Q: The target is a bacterial TfoX N-terminal domain-containing protein: MTDSEAEYTRVGHHISGAEQSQMFGKPCFKTGGKAFVSYFQDAMVFKLTGDAHTRALALDGAQLFDPSGKGRAMKEWVQVPFAYKDLWPELASAARQYIGG

The starting binder is an antibody Fv: VH: QVHLVQSGSELKKPGASVKVSCKASGYNFTSLTMKWVRQAPGQGLEWMGWIIIVTGKPAYAQGFTGRFVFSLDTSVDTAFLEISSLKTEDTGIYYCATLIAVPVPSDPGGSSFEAVWGRGTLVTVSS VL: QSVLTQPPSASGTPGQSVNISCSGSSSLMRRDTLYWYQQLPGTAPKLLIYRYDKRPSGVPDRFSGSKSDTSASLAISGLRSEDEADYYCATFDTSGSRHLFGGGTKLTVL

Structure prediction before any mutation:
Amino acid sequence: MTDSEAEYTRVGHHISGAEQSQMFGKPCFKTGGKAFVSYFQDAMVFKLTGDAHTRALALDGAQLFDPSGKGRAMKEWVQVPFAYKDLWPELASAARQYIGG
Amino acid sequence: QVHLVQSGSELKKPGASVKVSCKASGYNFTSLTMKWVRQAPGQGLEWMGWIIIVTGKPAYAQGFTGRFVFSLDTSVDTAFLEISSLKTEDTGIYYCATLIAVPVPSDPGGSSFEAVWGRGTLVTVSS
Amino acid sequence: QSVLTQPPSASGTPGQSVNISCSGSSSLMRRDTLYWYQQLPGTAPKLLIYRYDKRPSGVPDRFSGSKSDTSASLAISGLRSEDEADYYCATFDTSGSRHLFGGGTKLTVL
């Protein structure tokens, strides 16, 4: 397990009610059956809307999540590199709040 | 909208210190990630690193992990770059910069980007 | 080692088109985080293109970007004398957790 994957796991487990799971063969955390975070290529991925989405995309190196790499990005999911790991807890909380609302 | 106002030019001798300020206005300061960029005379742009304002956590590029310190005063929405033990090789223009995203109404999951740069602070280190 | 490589210079005549290339490894260029900056003489850089081919508000559509697996290109059509500037590509290298600038391309308008 890489440092980034370990940090993703730690952040996900700190979200109240979060259950570690899978989404189309990708790791994720869910609550109430709804995925809100994932892990991909040394980055944590967050399902976001509103201001949280806007701020996450403004981070250099952040991008819309495109697991195929072929320009088919998932519009609500923002991939945030490990360099910004200190923001991961805040973003995970925003993602959790989004799916609960 | 967002403006970054940097302190004025500095003329220093080797061995001195300098503190460059970058005051932000027109945006929520704590939501920014402030980047610092150096440009030596006649040279290209060089990333020095950044500071995540909400956490206060700096990250420094390789080559900038010693004499260079990023700091903040959130009471006046200002980021700082301090360079200690100045060398003549530190001569250059120092920029603060940030990237902001603006929601695109026709694409709810997408955003348009704007980059905001300070005008730069010339630091001259000369004996 | 991860680098972005640009030609050191380019030239064109008013009204013509010019392309400025930026190359890197396939893993670096596969990411959707490539930017182009214009730096006019004596001024701070200005963002022209983000995410390979998107323009910020206020940037004319004669500036356009494109990408391939190992390169990106900035195209400037309808070249004007005020386009004479230095042009930099930039990205974030997630494998090294660092920002990268290309070396810059000095565009001369003849």

Where do they meet?

A: Every structure and outcome here comes from computational prediction, and none is measured. H: and L: mark the binder's heavy and light chains, target residues have no prefix, and numbering is sequential along each chain.

CDR-H3 lies against a target helix at T54, L57 and A58. CDR-H2 and CDR-L3 cover P81, A83, Y84 and L87, and the light chain also meets the loop from D60 to Q63. Salt bridges join H:K35 to D60 and H:K57 to D86. This design is the first baseline.

Q: The first trial is L:D32Q, at a CDR-L1 aspartate resting on Q63. Is it correct to say it outperforms the baseline?

A: No, predicted performance is on par, so it is not kept. Glutamine only grazes Q63. Neighboring L:R31 gains contact with Q41 and a backbone hydrogen bond to Q63, without evident benefit.

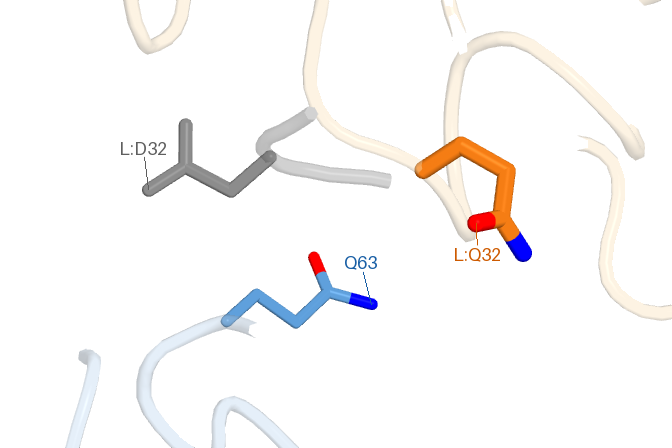
L:D32Q beside Q63, with the old side chain overlaid in gray, the new one orange and the target blue. In every panel, a dashed line is a polar contact in that particular model; only those that persist from model to model count as bonds in the text.

Q: H:K57R/L:D32H changes that aspartate and the CDR-H2 lysine paired with D86. Is that bad news for binding?

A: The prediction is neutral, and the baseline stays. Arginine preserves the charge and the salt bridge. Histidine hardly reaches Q63, while L:R31 again meets Q41.

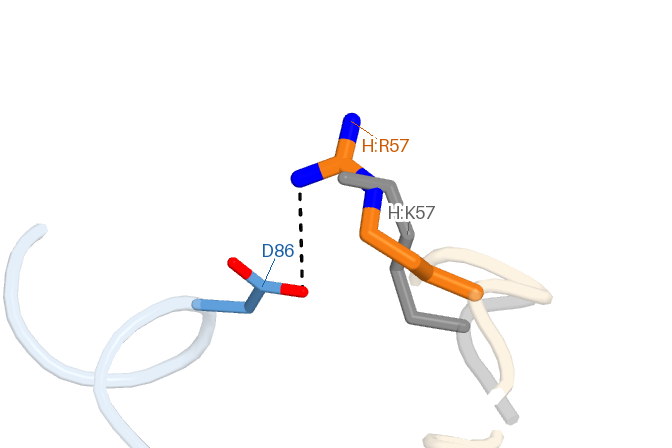
H:K57R beside target D86.

Q: L:D32N replaces the same aspartate on Q63. Is this variant a stronger binder?

A: Yes, it is predicted to be stronger and becomes the baseline. Asparagine only brushes Q63 and L:R51 loses its hydrogen bond to A62, but L:R31 gains a salt bridge with D42 and a hydrogen bond to the Q41 backbone. Glutamine and histidine also remove the negative charge, so the benefit may lie in how asparagine lets its neighbor settle.

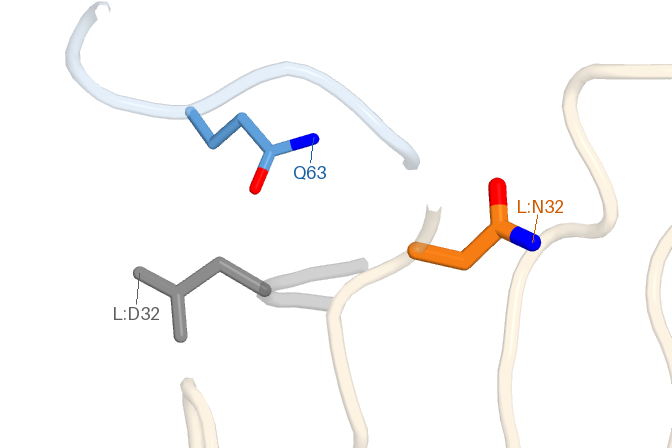
L:D32N overlaid beside target Q63.

Q: In CDR-H3, H:G109 skims H53 and K75, and H:F113 rests on L57. Does H:G109F/H:F113I weaken or strengthen binding?

A: It strengthens predicted binding, and both mutations carry forward. H:F109 lies against T49, H53, K75 and E76, while H:I113 covers L57 and A58. H:L99 gains contact with A58 and D60, H:S111 hydrogen-bonds to T54, and H:A101 leaves A58. The loop plausibly fits the helix better, though neither mutation can take the credit alone.

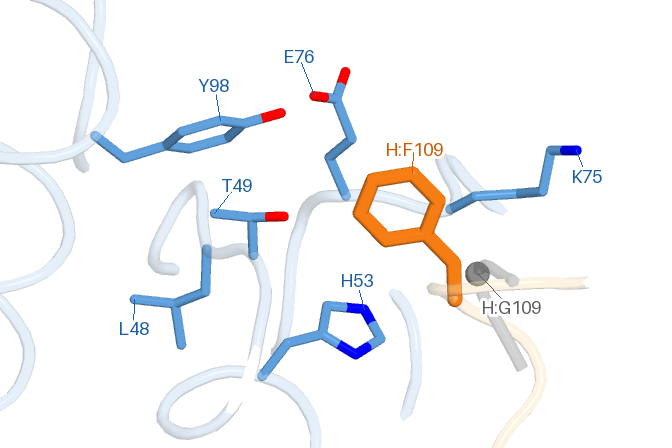
H:G109F among target T49, H53, K75 and E76.

Q: L:H99 in CDR-L3 sits against D60. Is it correct that L:H99M outperforms the baseline?

A: Correct, it does in the prediction, and it is kept. Methionine still touches D60, and L:T94 gains contact with D42. A flexible side chain may let the loop sit better, but the contacts explain little.

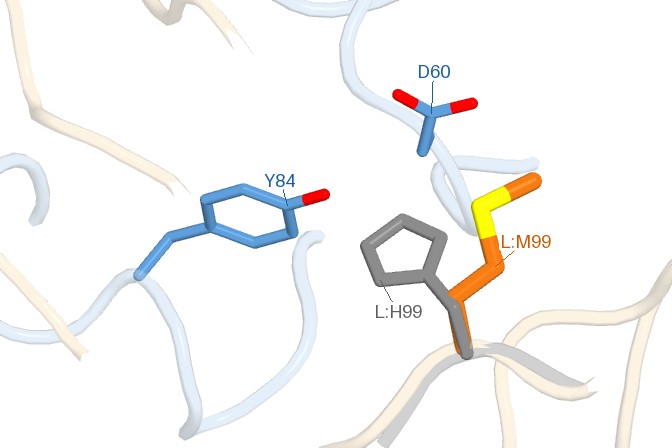
L:H99M near target D60 and Y84.

Q: In CDR-H3, H:L99 touches A58 and D60, while H:G110 has no lasting contact. Is H:L99N/H:G110S bad news?

A: No, the computed result is neutral, so neither is adopted. Asparagine stays against A58 and hydrogen-bonds to its backbone and to D60; serine finds no partner. The new bonds may only repay the cost of taking polar groups out of water.

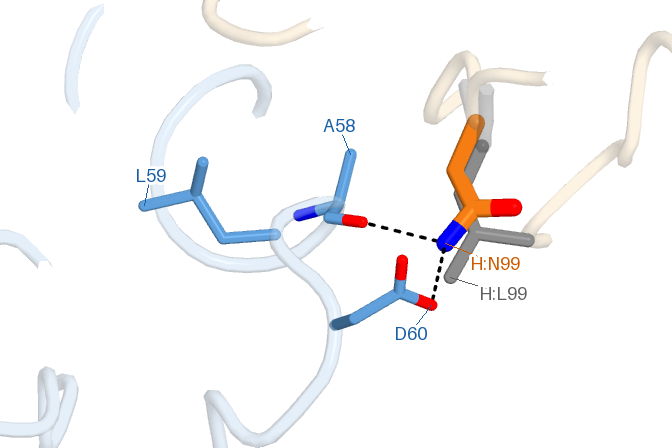
H:L99N beside target A58, L59 and D60.

Q: H:F109D removes the ring lying on T49, H53, K75 and E76. Is this a stronger binder?

A: No, it is expected to bind about as well, and phenylalanine stays. Aspartate touches L64 instead. The ring's contacts therefore look dispensable, however extensive they appear.

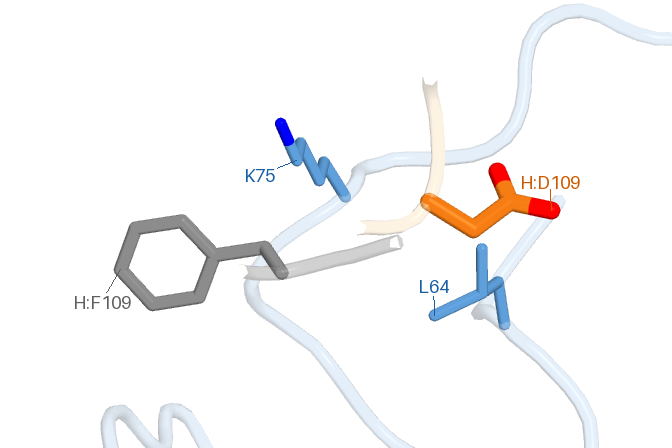
H:F109D overlaid near target L64 and K75.

Q: L:T94 in CDR-L3 nestles against D42 and P81. Does L:T94N weaken or strengthen binding?

A: It weakens modelled binding and is dropped. Asparagine trades both contacts for a hydrogen bond to the Q41 backbone. Threonine's compact, branched shape seems worth more than that bond.

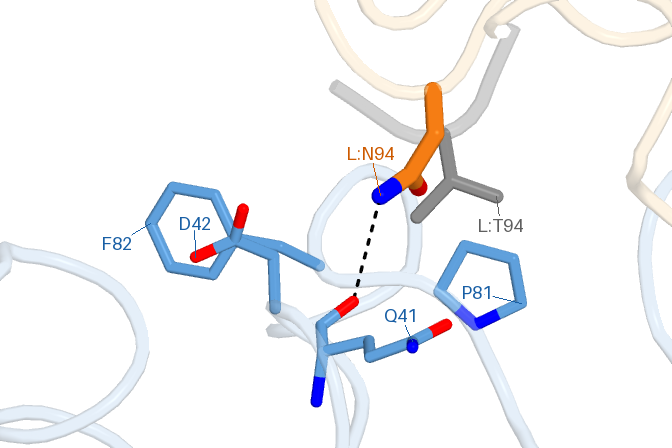
L:T94N among target Q41, D42, P81 and F82.

Q: H:S111 in CDR-H3 only grazes T54 in the current baseline. Is it fair to say H:S111A outperforms it?

A: No, they are predicted to be on par, so serine remains. Alanine also grazes T54, and H:P103 loses its contact there. The hydroxyl apparently contributes little.

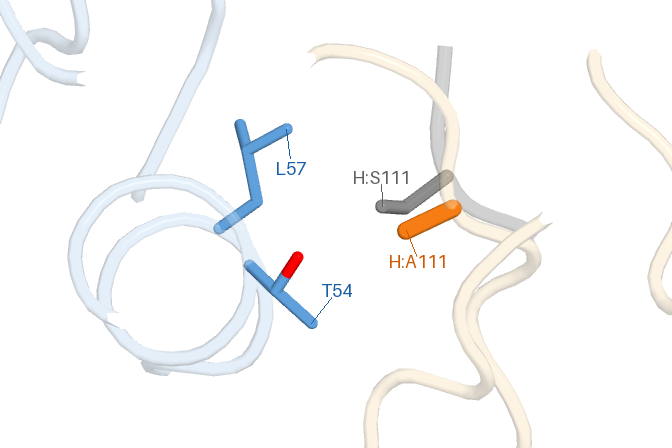
H:S111A near target T54 and L57.

Q: H:L99W replaces the leucine on A58 and D60. Bad news for binding?

A: Yes, predicted binding suffers badly, and leucine stays. Tryptophan keeps A58 but loses D60, and L:T94 comes off D42. Since leucine and asparagine both fit, bulk is the likely problem.

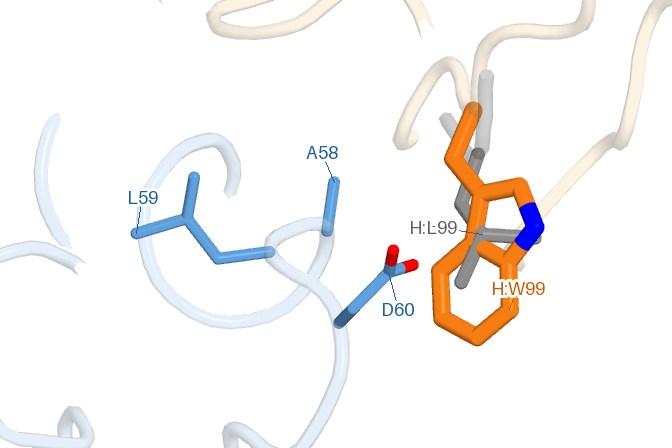
H:L99W beside target A58, L59 and D60.

Q: L:F92 in CDR-L3 spans D60, G61, P81 and A83. Is L:F92R a stronger binder?

A: No, it is predicted to be far weaker and is discarded. Arginine touches D60 and Y84, hydrogen-bonding to Y84 and the D60 backbone, but abandons G61, P81 and A83. L:R31 and L:T33 also lose Q63, and L:T94 loses D42. The flat, nonpolar ring probably seats this whole part of the light chain.

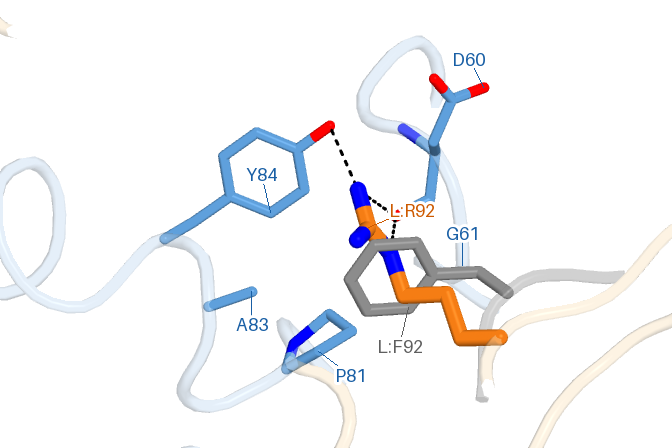
L:F92R among target D60, G61, P81, A83 and Y84.

Q: H:L32 in CDR-H1 leans on R55, L59 and L87. Does H:L32V weaken or strengthen binding?

A: Neither; computed binding is steady and the baseline stands. The shorter valine makes no stable contact, and H:T30 loses its backbone hydrogen bond to R55. This patch seems to bear little load.

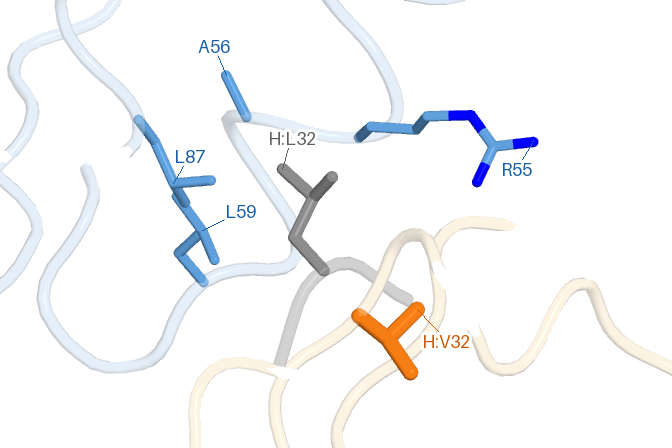
H:L32V near target R55, A56, L59 and L87.

Q: H:A101 in CDR-H3 rests on T54. Is it correct to say H:A101H outperforms the baseline?

A: No, it is predicted to underperform, so alanine stays. Histidine still touches T54, but H:P103 no longer does. That loss is harmless with H:S111A, so the likelier cause is a larger, polar ring crowding the helix.

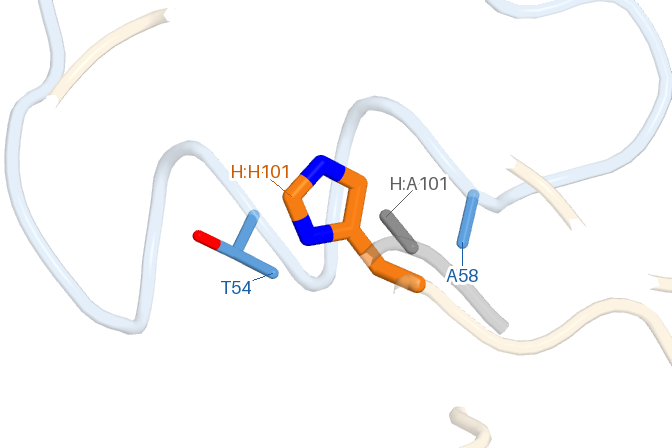
H:A101H beside target T54 and A58.

Q: L:S95 in CDR-L3 just brushes D42. Is L:S95Y bad news?

A: No, it is neutral news in the prediction, and it is not kept. Tyrosine scarcely reaches D42 either, so its extra surface probably goes unused.

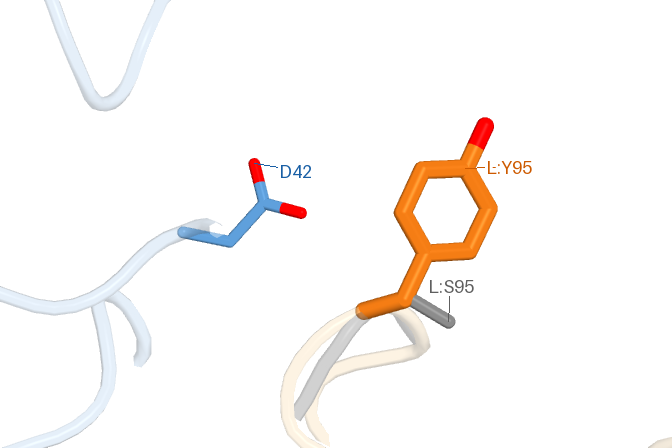
L:S95Y near target D42.

Q: L:T94L replaces the threonine on D42 and P81. Is that variant stronger?

A: No, predicted binding is much weaker, and threonine stays. The complex cannot be placed reliably, so there are no new contacts to interpret. Taken with L:T94N, this suggests limited room for longer side chains, polar or not.

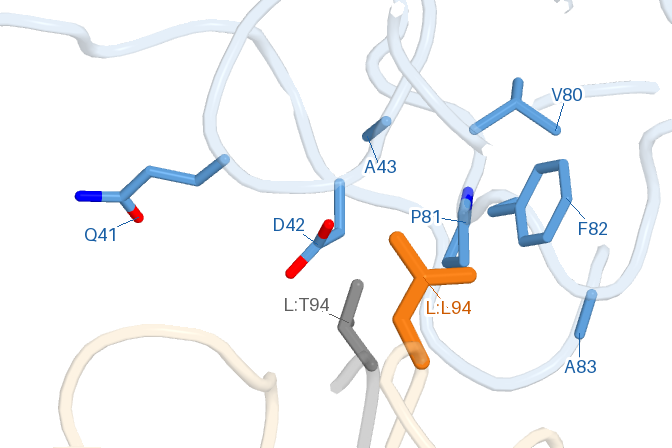
L:T94L laid onto the baseline pose near target Q41, D42, P81 and F82.

Q: H:I52 in CDR-H2 contacts L87, and L:S95 skims D42. Does H:I52L/L:S95T weaken or strengthen binding?

A: Neither; modelled binding holds steady, and the baseline is unchanged. Leucine keeps L87 and threonine stays at the fringe of D42, as might be expected of conservative swaps. H:P103 loses T54 and L:T94 loses D42 at no apparent cost.

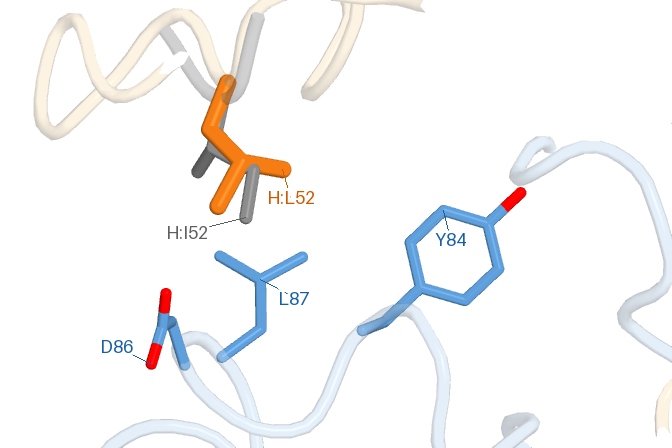
H:I52L near target Y84, D86 and L87.

Q: Which design is best overall?

A: The one carrying H:G109F/H:F113I/L:D32N/L:H99M. Its modelled interface is confident, and it is predicted to bind far better than the start: VH: QVHLVQSGSELKKPGASVKVSCKASGYNFTSLTMKWVRQAPGQGLEWMGWIIIVTGKPAYAQGFTGRFVFSLDTSVDTAFLEISSLKTEDTGIYYCATLIAVPVPSDPFGSSIEAVWGRGTLVTVSS VL: QSVLTQPPSASGTPGQSVNISCSGSSSLMRRNTLYWYQQLPGTAPKLLIYRYDKRPSGVPDRFSGSKSDTSASLAISGLRSEDEADYYCATFDTSGSRMLFGGGTKLTVL

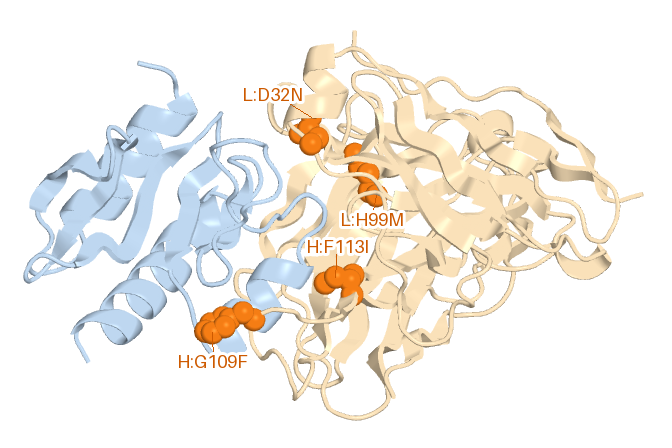
The final complex, with the target pale blue, the binder pale orange and the mutated side chains as orange spheres.

Q: What does this target want from a binder?

A: The predictions favor a close fit around D60, G61, P81 and A83, with an aromatic ring at L:F92, a compact threonine at L:T94, a flexible methionine at L:M99 and a medium-sized residue at H:L99. Along the helix, they favor a small H:A101 and the pairing of H:F109 with H:I113, although aspartate can replace that ring. In CDR-L1 they favor L:N32, with L:R31 reaching D42. The salt bridges to D60 and D86 and the contact of H:W50 with A83 and Y84 persist, but no trial tests their removal.

There appears to be latitude at H:L32, H:S111 and L:S95. The predictions argue against adding bulk at H:L99, H:A101 or L:T94, and against trading the snug contacts of L:F92 or L:T94 for new hydrogen bonds.